Target, a bacterial cupin (possibly one domain of it): MATVTLQSAPTPAGTLPDMPIEPSWIKEGNPIARGTVLTQSADKCVSSGLWSCEPGQFEWTFGWDEFVHLLEGEVDITEDGTDHTLTLRPGDMAHFPLGMKTHWHVKQAVRKFFVIRTPDPFEL

Starting design, an 82-residue minibinder: SLTLLERIQAVFDRKAEESRGAVRVELVRDGERVSADILFANGAGVDSPEYSRAYQQLYLRIRKAAGPDAAAQFYEMQKNRQ

Co-folded model of the target and the binder:
Amino acid sequence: MATVTLQSAPTPAGTLPDMPIEPSWIKEGNPIARGTVLTQSADKCVSSGLWSCEPGQFEWTFGWDEFVHLLEGEVDITEDGTDHTLTLRPGDMAHFPLGMKTHWHVKQAVRKFFVIRTPDPFEL
Amino acid sequence: SLTLLERIQAVFDRKAEESRGAVRVELVRDGERVSADILFANGAGVDSPEYSRAYQQLYLRIRKAAGPDAAAQFYEMQKNRQ
Repeated sequence: MATVTLQSAPTPAGTLPDMPIEPSWIKEGNPIARGTVLTQSADKCVSSGLWSCEPGQFEWTFGWDEFVHLLEGEVDITEDGTDHTLTLRPGDMAHFPLGMKTHWHVKQAVRKFFVIRTPDPFEL
Repeated sequence: SLTLLERIQAVFDRKAEESRGAVRVELVRDGERVSADILFANGAGVDSPEYSRAYQQLYLRIRKAAGPDAAAQFYEMQKNRQ
């Protein structure tokens, strides 16, 4: 019989560990990013965790499907090649499909809960 | 003793599927410094989803297996890419 694991995702008391944005993606400012995976499905194709980022601008191509619940801050996200900009504020949720190319303008330091679905097991 | 290179290689021998023809991971040694690098194939670049996934996964694997200093070394290698 399968066992359900229940876990509170406590807000870490300190700073999340460093998870810097790939250097060539950074366009403006110093968007210091941090994050970690907290849970994974048994096959590791679904992972969830926390991520934070200081103000700045960067490009981000999604290597997975990502579902986001913004907990803090404010960010404008524009799909490359379009004039559509989505502004996320605390409480907002979004889905970014695999392969989507985006420009991020973090206006106020953000923290998000994420769930990612990868095409293969995301082994860590 | 088991080197950083050997520890990272052991992780990637189990995970060589990242390359799907667009990128591959290569272990890199420069003197006593050991890390990994992501190499492009088939016209892939830094804006490809395969690279994005490989970079994020490799950074997190190295941070977990070998600590934050090794992850910073890997980050610096991407920063110095031509």

The site takes in the target's proline-rich stretch from P17 to I26, a strand and loop running from W60 to W64, a patch around K101, and the tail ending in F122, E123 and L124. The binder meets it with helix 2, the loop before that helix, and helix 3.

All structures here are computed rather than measured, as is every verdict on whether binding rises, falls or holds. Each step applies one or more substitutions to the working design, the best one so far, and is compared with it.

What do Y59Q and R61D, both in helix 2, do to the starting design?

Together they are expected to help, and the variant becomes the working design. Binder Y59 lay against target D18, M19 and P20 and hydrogen-bonded to the D18 backbone, whereas glutamine touches only P20. Binder R61 reached target E123 and L124, whereas aspartate makes no lasting contact. Meanwhile, binder Q56 gains target M19 and F122. This step alone cannot say which substitution is responsible.

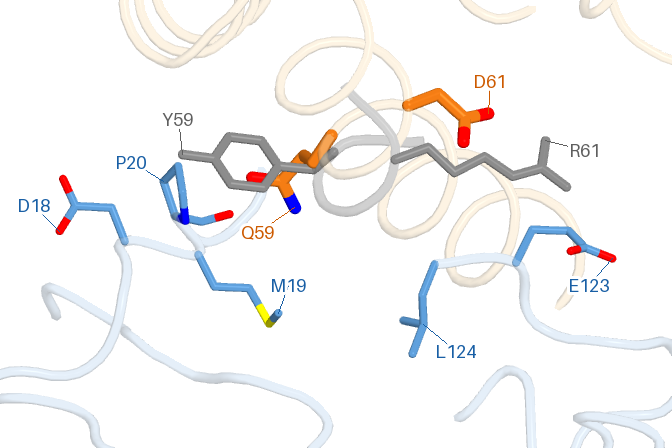
Y59Q and R61D near target D18, M19, P20, E123 and L124, with old side chains gray, new ones orange and target residues blue. Only one of the repeated predictions is pictured each time, with dashes for its possible hydrogen bonds; the text goes by what most predictions agree on, which may be fewer bonds.

What if D61R restores the arginine on its own?

This is expected to hurt greatly, so D61 stays. The arginine again rests on target E123 and L124 and bonds to the E123 backbone, but binder Q56 loses target F122 and binder Q57 stops packing against E123. Arginine may hold the target's tail in a way that suits its neighbors poorly. A residue's own contacts can look attractive while the whole design fares worse.

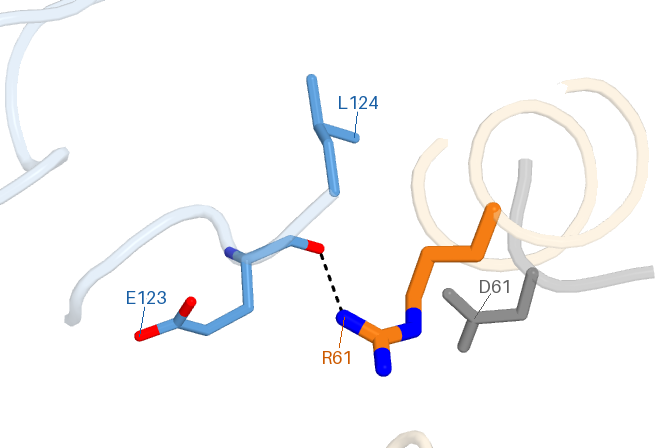
D61R beside target E123 and L124.

How does the design fare with D47T in the loop and Y55T in helix 2?

Predicted binding suffers badly, and the pair is dropped. Threonine 47 keeps the backbone bond to target T61 but replaces a salt bridge to target K101 with hydrogen bonding. Binder Y55 spanned target I21, E22 and W25 and bonded to the P20 backbone, while the short threonine only grazes E22. Losing the charge, the ring or both could explain the result.

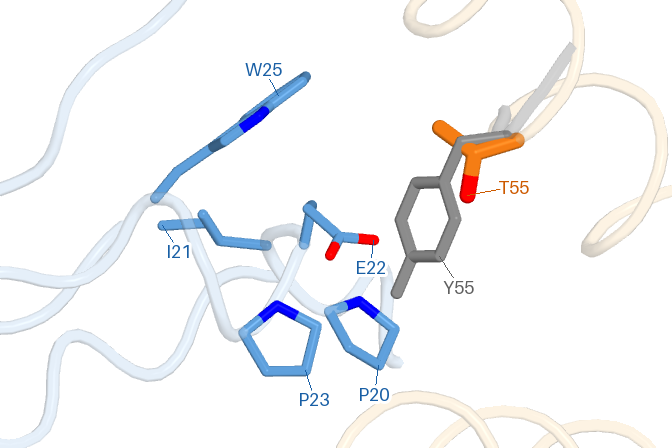
Y55T with target P20, I21, E22, P23 and W25.

What follows when Q59Y returns tyrosine to helix 2?

The substitution is expected to help and is carried forward. Where glutamine touched only target P20, the ring covers M19 as well, and binder L60 also regains M19. An aromatic face probably suits this nonpolar methionine and proline surface better than an amide does. The working design now differs from the start only by R61D, which points to that substitution as the source of the first gain.

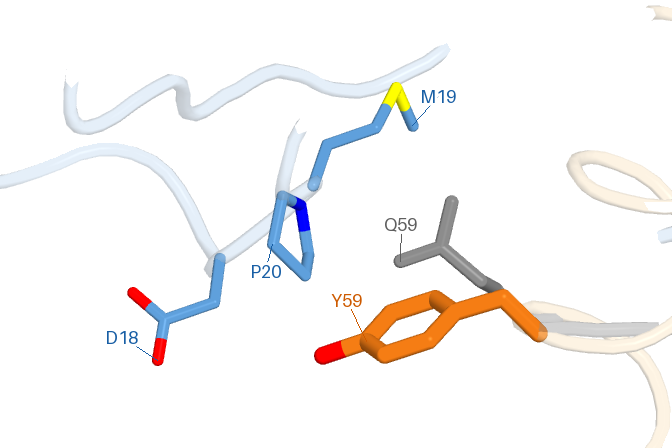
Q59Y next to target D18, M19 and P20.

What comes of Q56K in helix 2 with Y75R in helix 3?

They are expected to hurt severely and are set aside. Binder Q56 sat against target W64, and binder Y75 lay on target P20 and P23 while bonding to the I21 backbone. The variant cannot be placed reliably on the target, so its contacts are unknown. Positive charges may be poorly tolerated against these largely nonpolar surfaces.

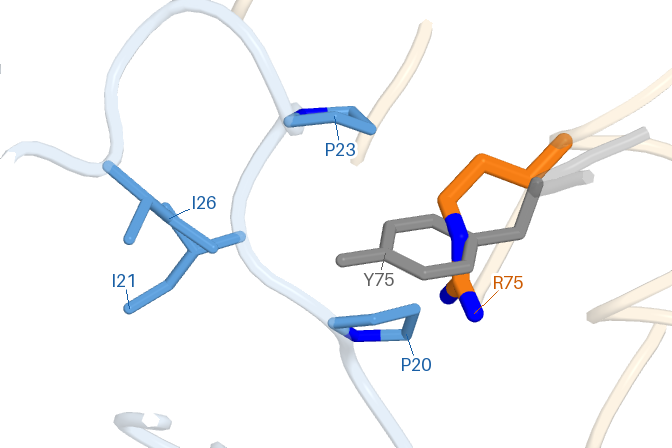
Y75R, laid onto the working design's pose, with target P20, I21, P23 and I26.

Does combining S52Q and D61R in helix 2 change the prediction?

It makes it much worse, and neither is kept. Glutamine 52 retains serine's contacts with target W25 and T61 and extends to W60, G63 and W64. Arginine 61 returns to the target's tail, while binder K64 loses its hold on target L124. Since D61R was already harmful alone, it may account for the drop, leaving the effect of glutamine unresolved.

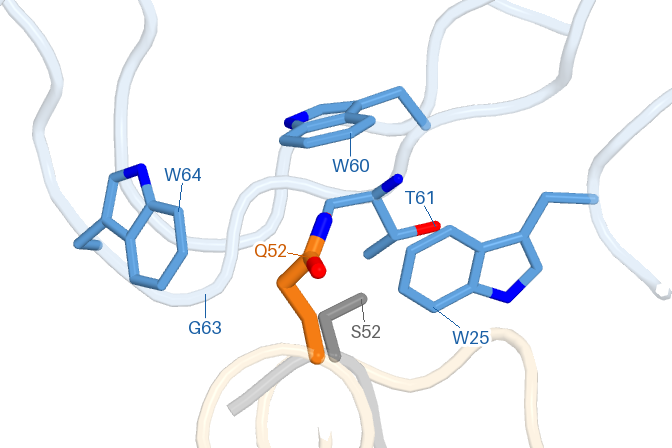
S52Q among target W25, W60, T61, G63 and W64.

What is the effect of V46P in the loop with Y75A in helix 3?

A large loss of binding is expected, so the working design stands. Proline preserves the backbone bond from position 46 to target W25. Alanine 75 still touches target P20 but gives up P23 and the bond to I21, and nearby binder Q78 loses its bond to target E22. The missing tyrosine looks the likelier cause, although proline could also strain the loop.

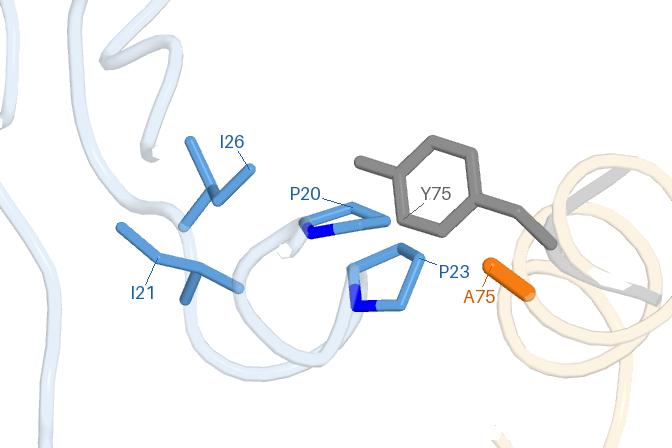
Y75A facing target P20, I21, P23 and I26.

Suppose Y51L and Y59H replace two tyrosines of helix 2: what then?

The pair is expected to hurt sharply and is discarded. Leucine 51 keeps target W25 but loses the packing and hydrogen bond with E22. Histidine 59 bonds to the target's D18 backbone and keeps P20, yet no longer covers M19. The salt bridge from binder D47 to target K101 also disappears, suggesting that the smaller side chains alter how the binder sits.

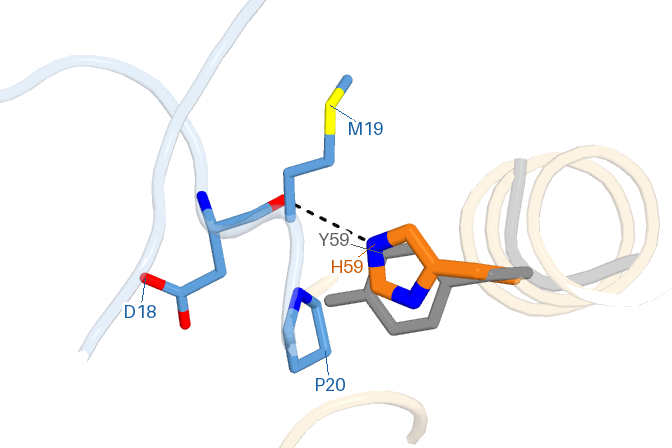
Y59H alongside target D18, M19 and P20.

How do Y55M and Y59R, a turn apart on helix 2, compare with the working design?

They fall far behind it in predicted binding and are not adopted. Methionine 55 merely brushes target E22, where tyrosine reached from P20 to W25. Arginine 59 bonds to the target's P20 backbone but leaves M19, and binder Y51 loses target E22. Flexible chains seem to be poor substitutes for broad rings here, though the two effects cannot be separated.

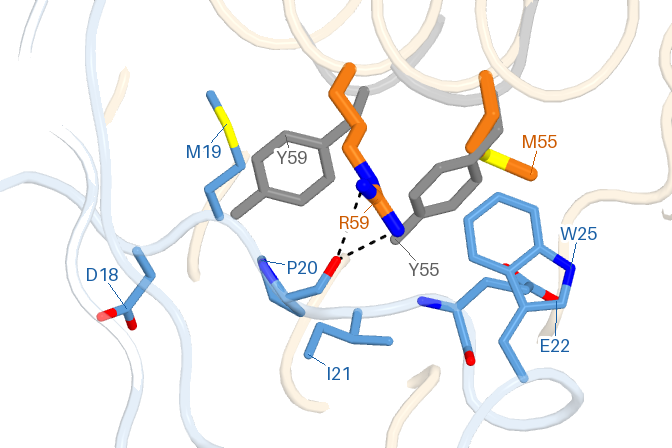
Y59R and Y55M with target D18, M19, P20, I21, E22 and W25.

What happens when helix 2 receives S52L and R63W?

These substitutions are expected to hurt a great deal, and both are left behind. Leucine 52 touches target W25, W60 and W64, but lacks the polar group with which serine bonded to the target's T61 backbone. Tryptophan 63 finds no stable partner, whereas arginine bonded to the target's D18 backbone. The added nonpolar contact apparently does not repay the lost hydrogen bonds.

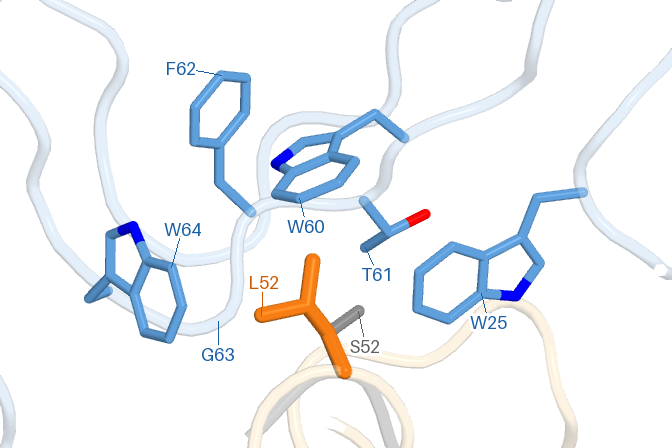
S52L amid target W25, W60, T61, F62, G63 and W64.

Where do Y75F and K79G, both in helix 3, leave the design?

Modelled binding is much weaker, so the earlier residues remain. Binder Y75 and K79 both touched target P23, and neither replacement stays in contact with the target. Phenylalanine lacks the hydroxyl that probably tied Y75 to the target's I21 backbone, while glycine removes a side chain and tends to loosen helices. Either could dislodge this part of the binder.

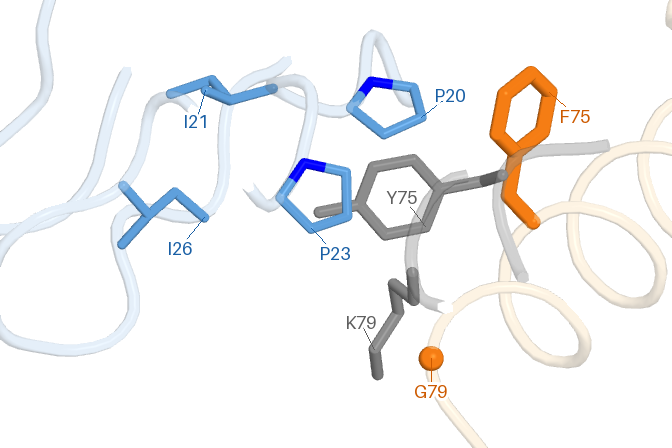
Y75F and K79G near target P20, I21, P23 and I26.

What about Y55H in helix 2 with Q78Y in helix 3?

This combination is expected to hurt substantially and is rejected. Histidine 55 keeps the bond to target P20 and the contacts with E22 and W25, losing I21. Tyrosine 78 meets target E22 and P23 much as glutamine did. These modest local differences hardly explain so large a drop, though binder Y51 also loses its grip on target E22.

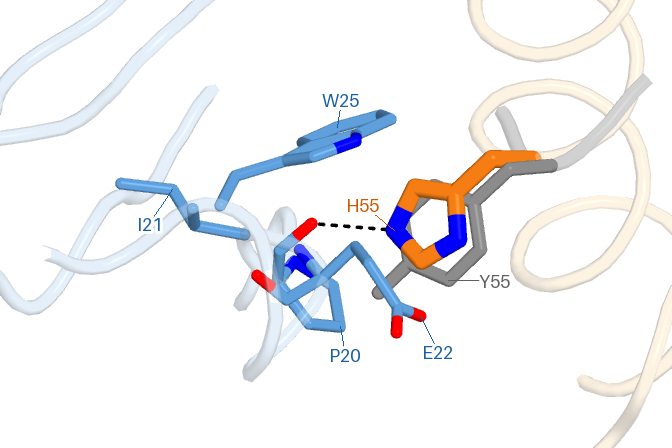
Y55H beside target P20, I21, E22 and W25.

How does L60I, alone in helix 2, affect the design?

It is expected to make little difference, and the working design keeps leucine. Both isomers rest against target M19 and F122. This nonpolar patch seems to accept either branching pattern in a hydrophobic side chain of this size.

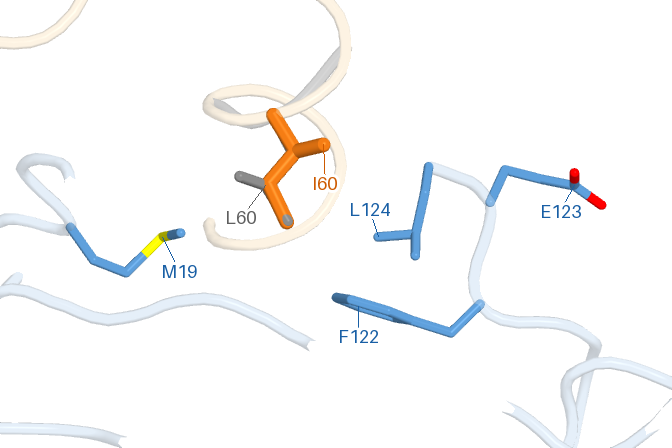
L60I with target M19, F122, E123 and L124.

What results from Q56L in helix 2 and Y75I in helix 3?

Expected binding falls steeply, and the pair goes no further. Leucine 56 adds target M19 and F122 to the existing W64 contact, but binder L60 loses M19. Isoleucine 75 keeps target P20 and P23 without the bond to the I21 backbone. The loss of Y75 again accompanies a poor result, although competition between the binder's leucines could contribute.

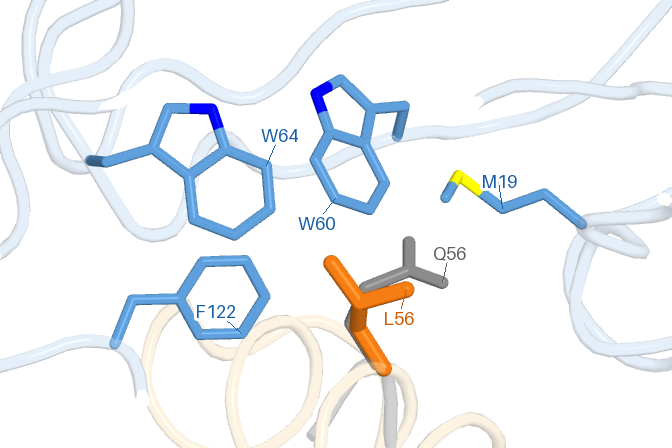
Q56L among target M19, W60, W64 and F122.

How do S48K in the loop and R81E in helix 3 turn out?

They are expected to hurt heavily, and neither is retained. Binder S48 only skimmed target T61, as binder R81 did target E22, so the old contacts explain little, and the variant has no dependable modelled placement. Charge repulsion is one possibility, since the glutamate would lie near target E22 and the lysine joins a loop that approaches target K101.

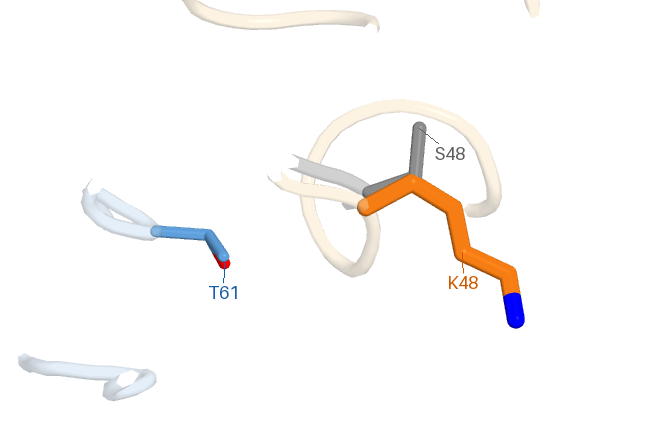
S48K beside target T61.

What if the loop takes D47L while helix 2 takes K64M?

The predicted cost is large, so the working design is unchanged. Binder D47 supplied a salt bridge to target K101 and a backbone bond to target T61, while binder K64 lay against target L124 and bonded to its backbone. Neither nonpolar replacement holds a contact. The pair probably releases polar anchors at opposite ends of the interface.

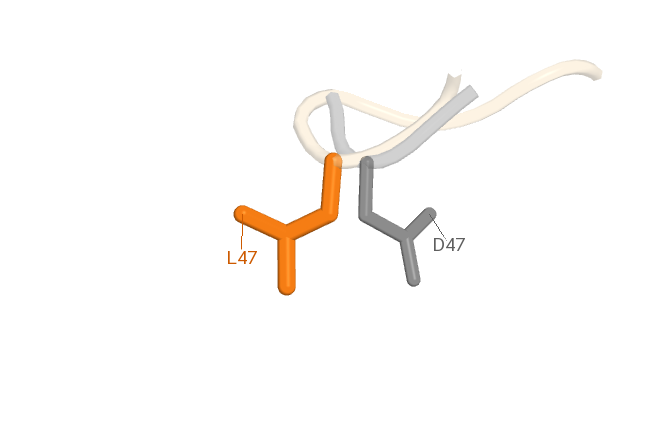
D47L, with the old binder laid onto the new pose and no target residue close enough to draw.

What do Y51F in helix 2 and Q78W in helix 3 bring?

They are expected to hurt considerably and are not carried forward. Phenylalanine 51 still lies against target E22 and W25, and tryptophan 78 against target E22 and P23, but both positions lose their hydrogen bonds to E22. Binder Q82 also parts from target P23. Covering a carboxylate with rings while removing its polar partners is a plausible penalty.

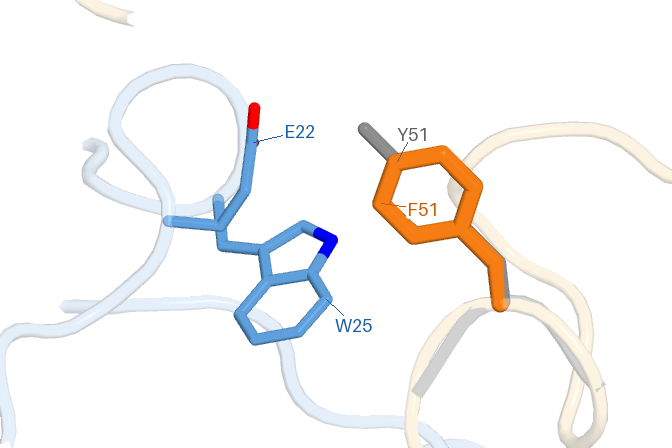
Y51F next to target E22 and W25.

How does the design respond to S52N in helix 2 with Q78V in helix 3?

The pair is expected to help and enters the working design. Asparagine 52 keeps target W25 and the bond to the T61 backbone while adding target W60 and W64. Valine 78 trades a hydrogen bond with target E22 for packing against it and keeps P23, with binder Y51 still bonded to E22. Binder Y75 loses its bond to target I21, so that bond appears dispensable here. A fuller fit at position 52 may explain the gain, but neither substitution is tested alone.

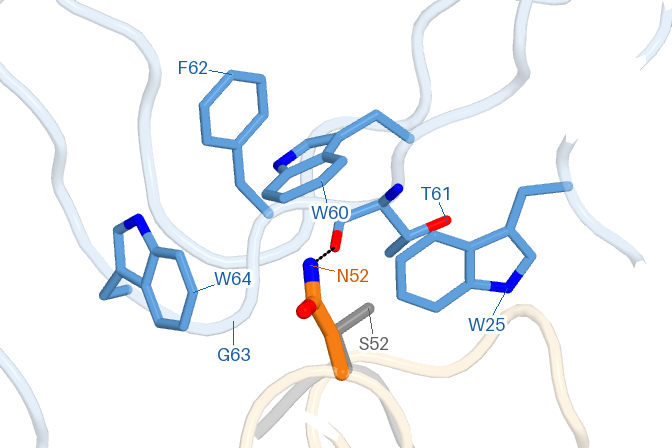
S52N amid target W25, W60, T61, F62, G63 and W64.

The best design overall carries S52N, R61D and Q78V, and is predicted to bind far better than the start, with a confidently modelled interface.

Its sequence is: SLTLLERIQAVFDRKAEESRGAVRVELVRDGERVSADILFANGAGVDSPEYNRAYQQLYLDIRKAAGPDAAAQFYEMVKNRQ

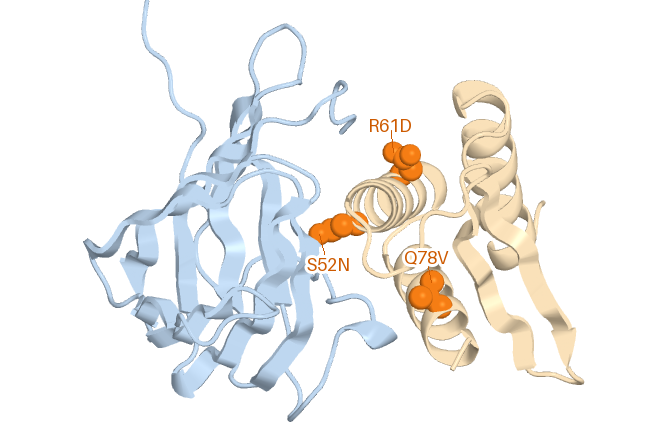
The final complex, with the target pale blue, the binder pale orange and side chains that differ from the start as orange spheres.

For this target, the predictions favor a binder that lays tyrosines along the proline-rich stretch. Binder Y51 bonds to target E22 and touches W25, binder Y55 meets target P20 through E22, binder Y59 covers target M19 and P20, and binder Y75 spans target P20 and P23. Only Y59 is supported by a single substitution, so the case for the others rests on paired changes.

Beside the target's tryptophans, the favored design has a compact polar asparagine at binder position 52 and glutamine at 56, with binder R53 bonding to the target's G63 backbone. Leucine or isoleucine at binder position 60 suits target M19 and F122, and valine at 78 is favored in company with N52. Polar anchors complete the interface: binder D47 to target K101, binder R81 to target E22, and binder Q57, R63 and K64 to the backbones of target E123, D18 and L124, respectively.

The clearest thing to avoid is arginine at binder position 61, where the predictions prefer aspartate despite its scant contact. With less certainty, they also disfavor replacing the interface tyrosines, putting positive charges at 56 and 75, combining lysine at 48 with glutamate at 81, and exchanging the polar anchors for hydrophobic side chains.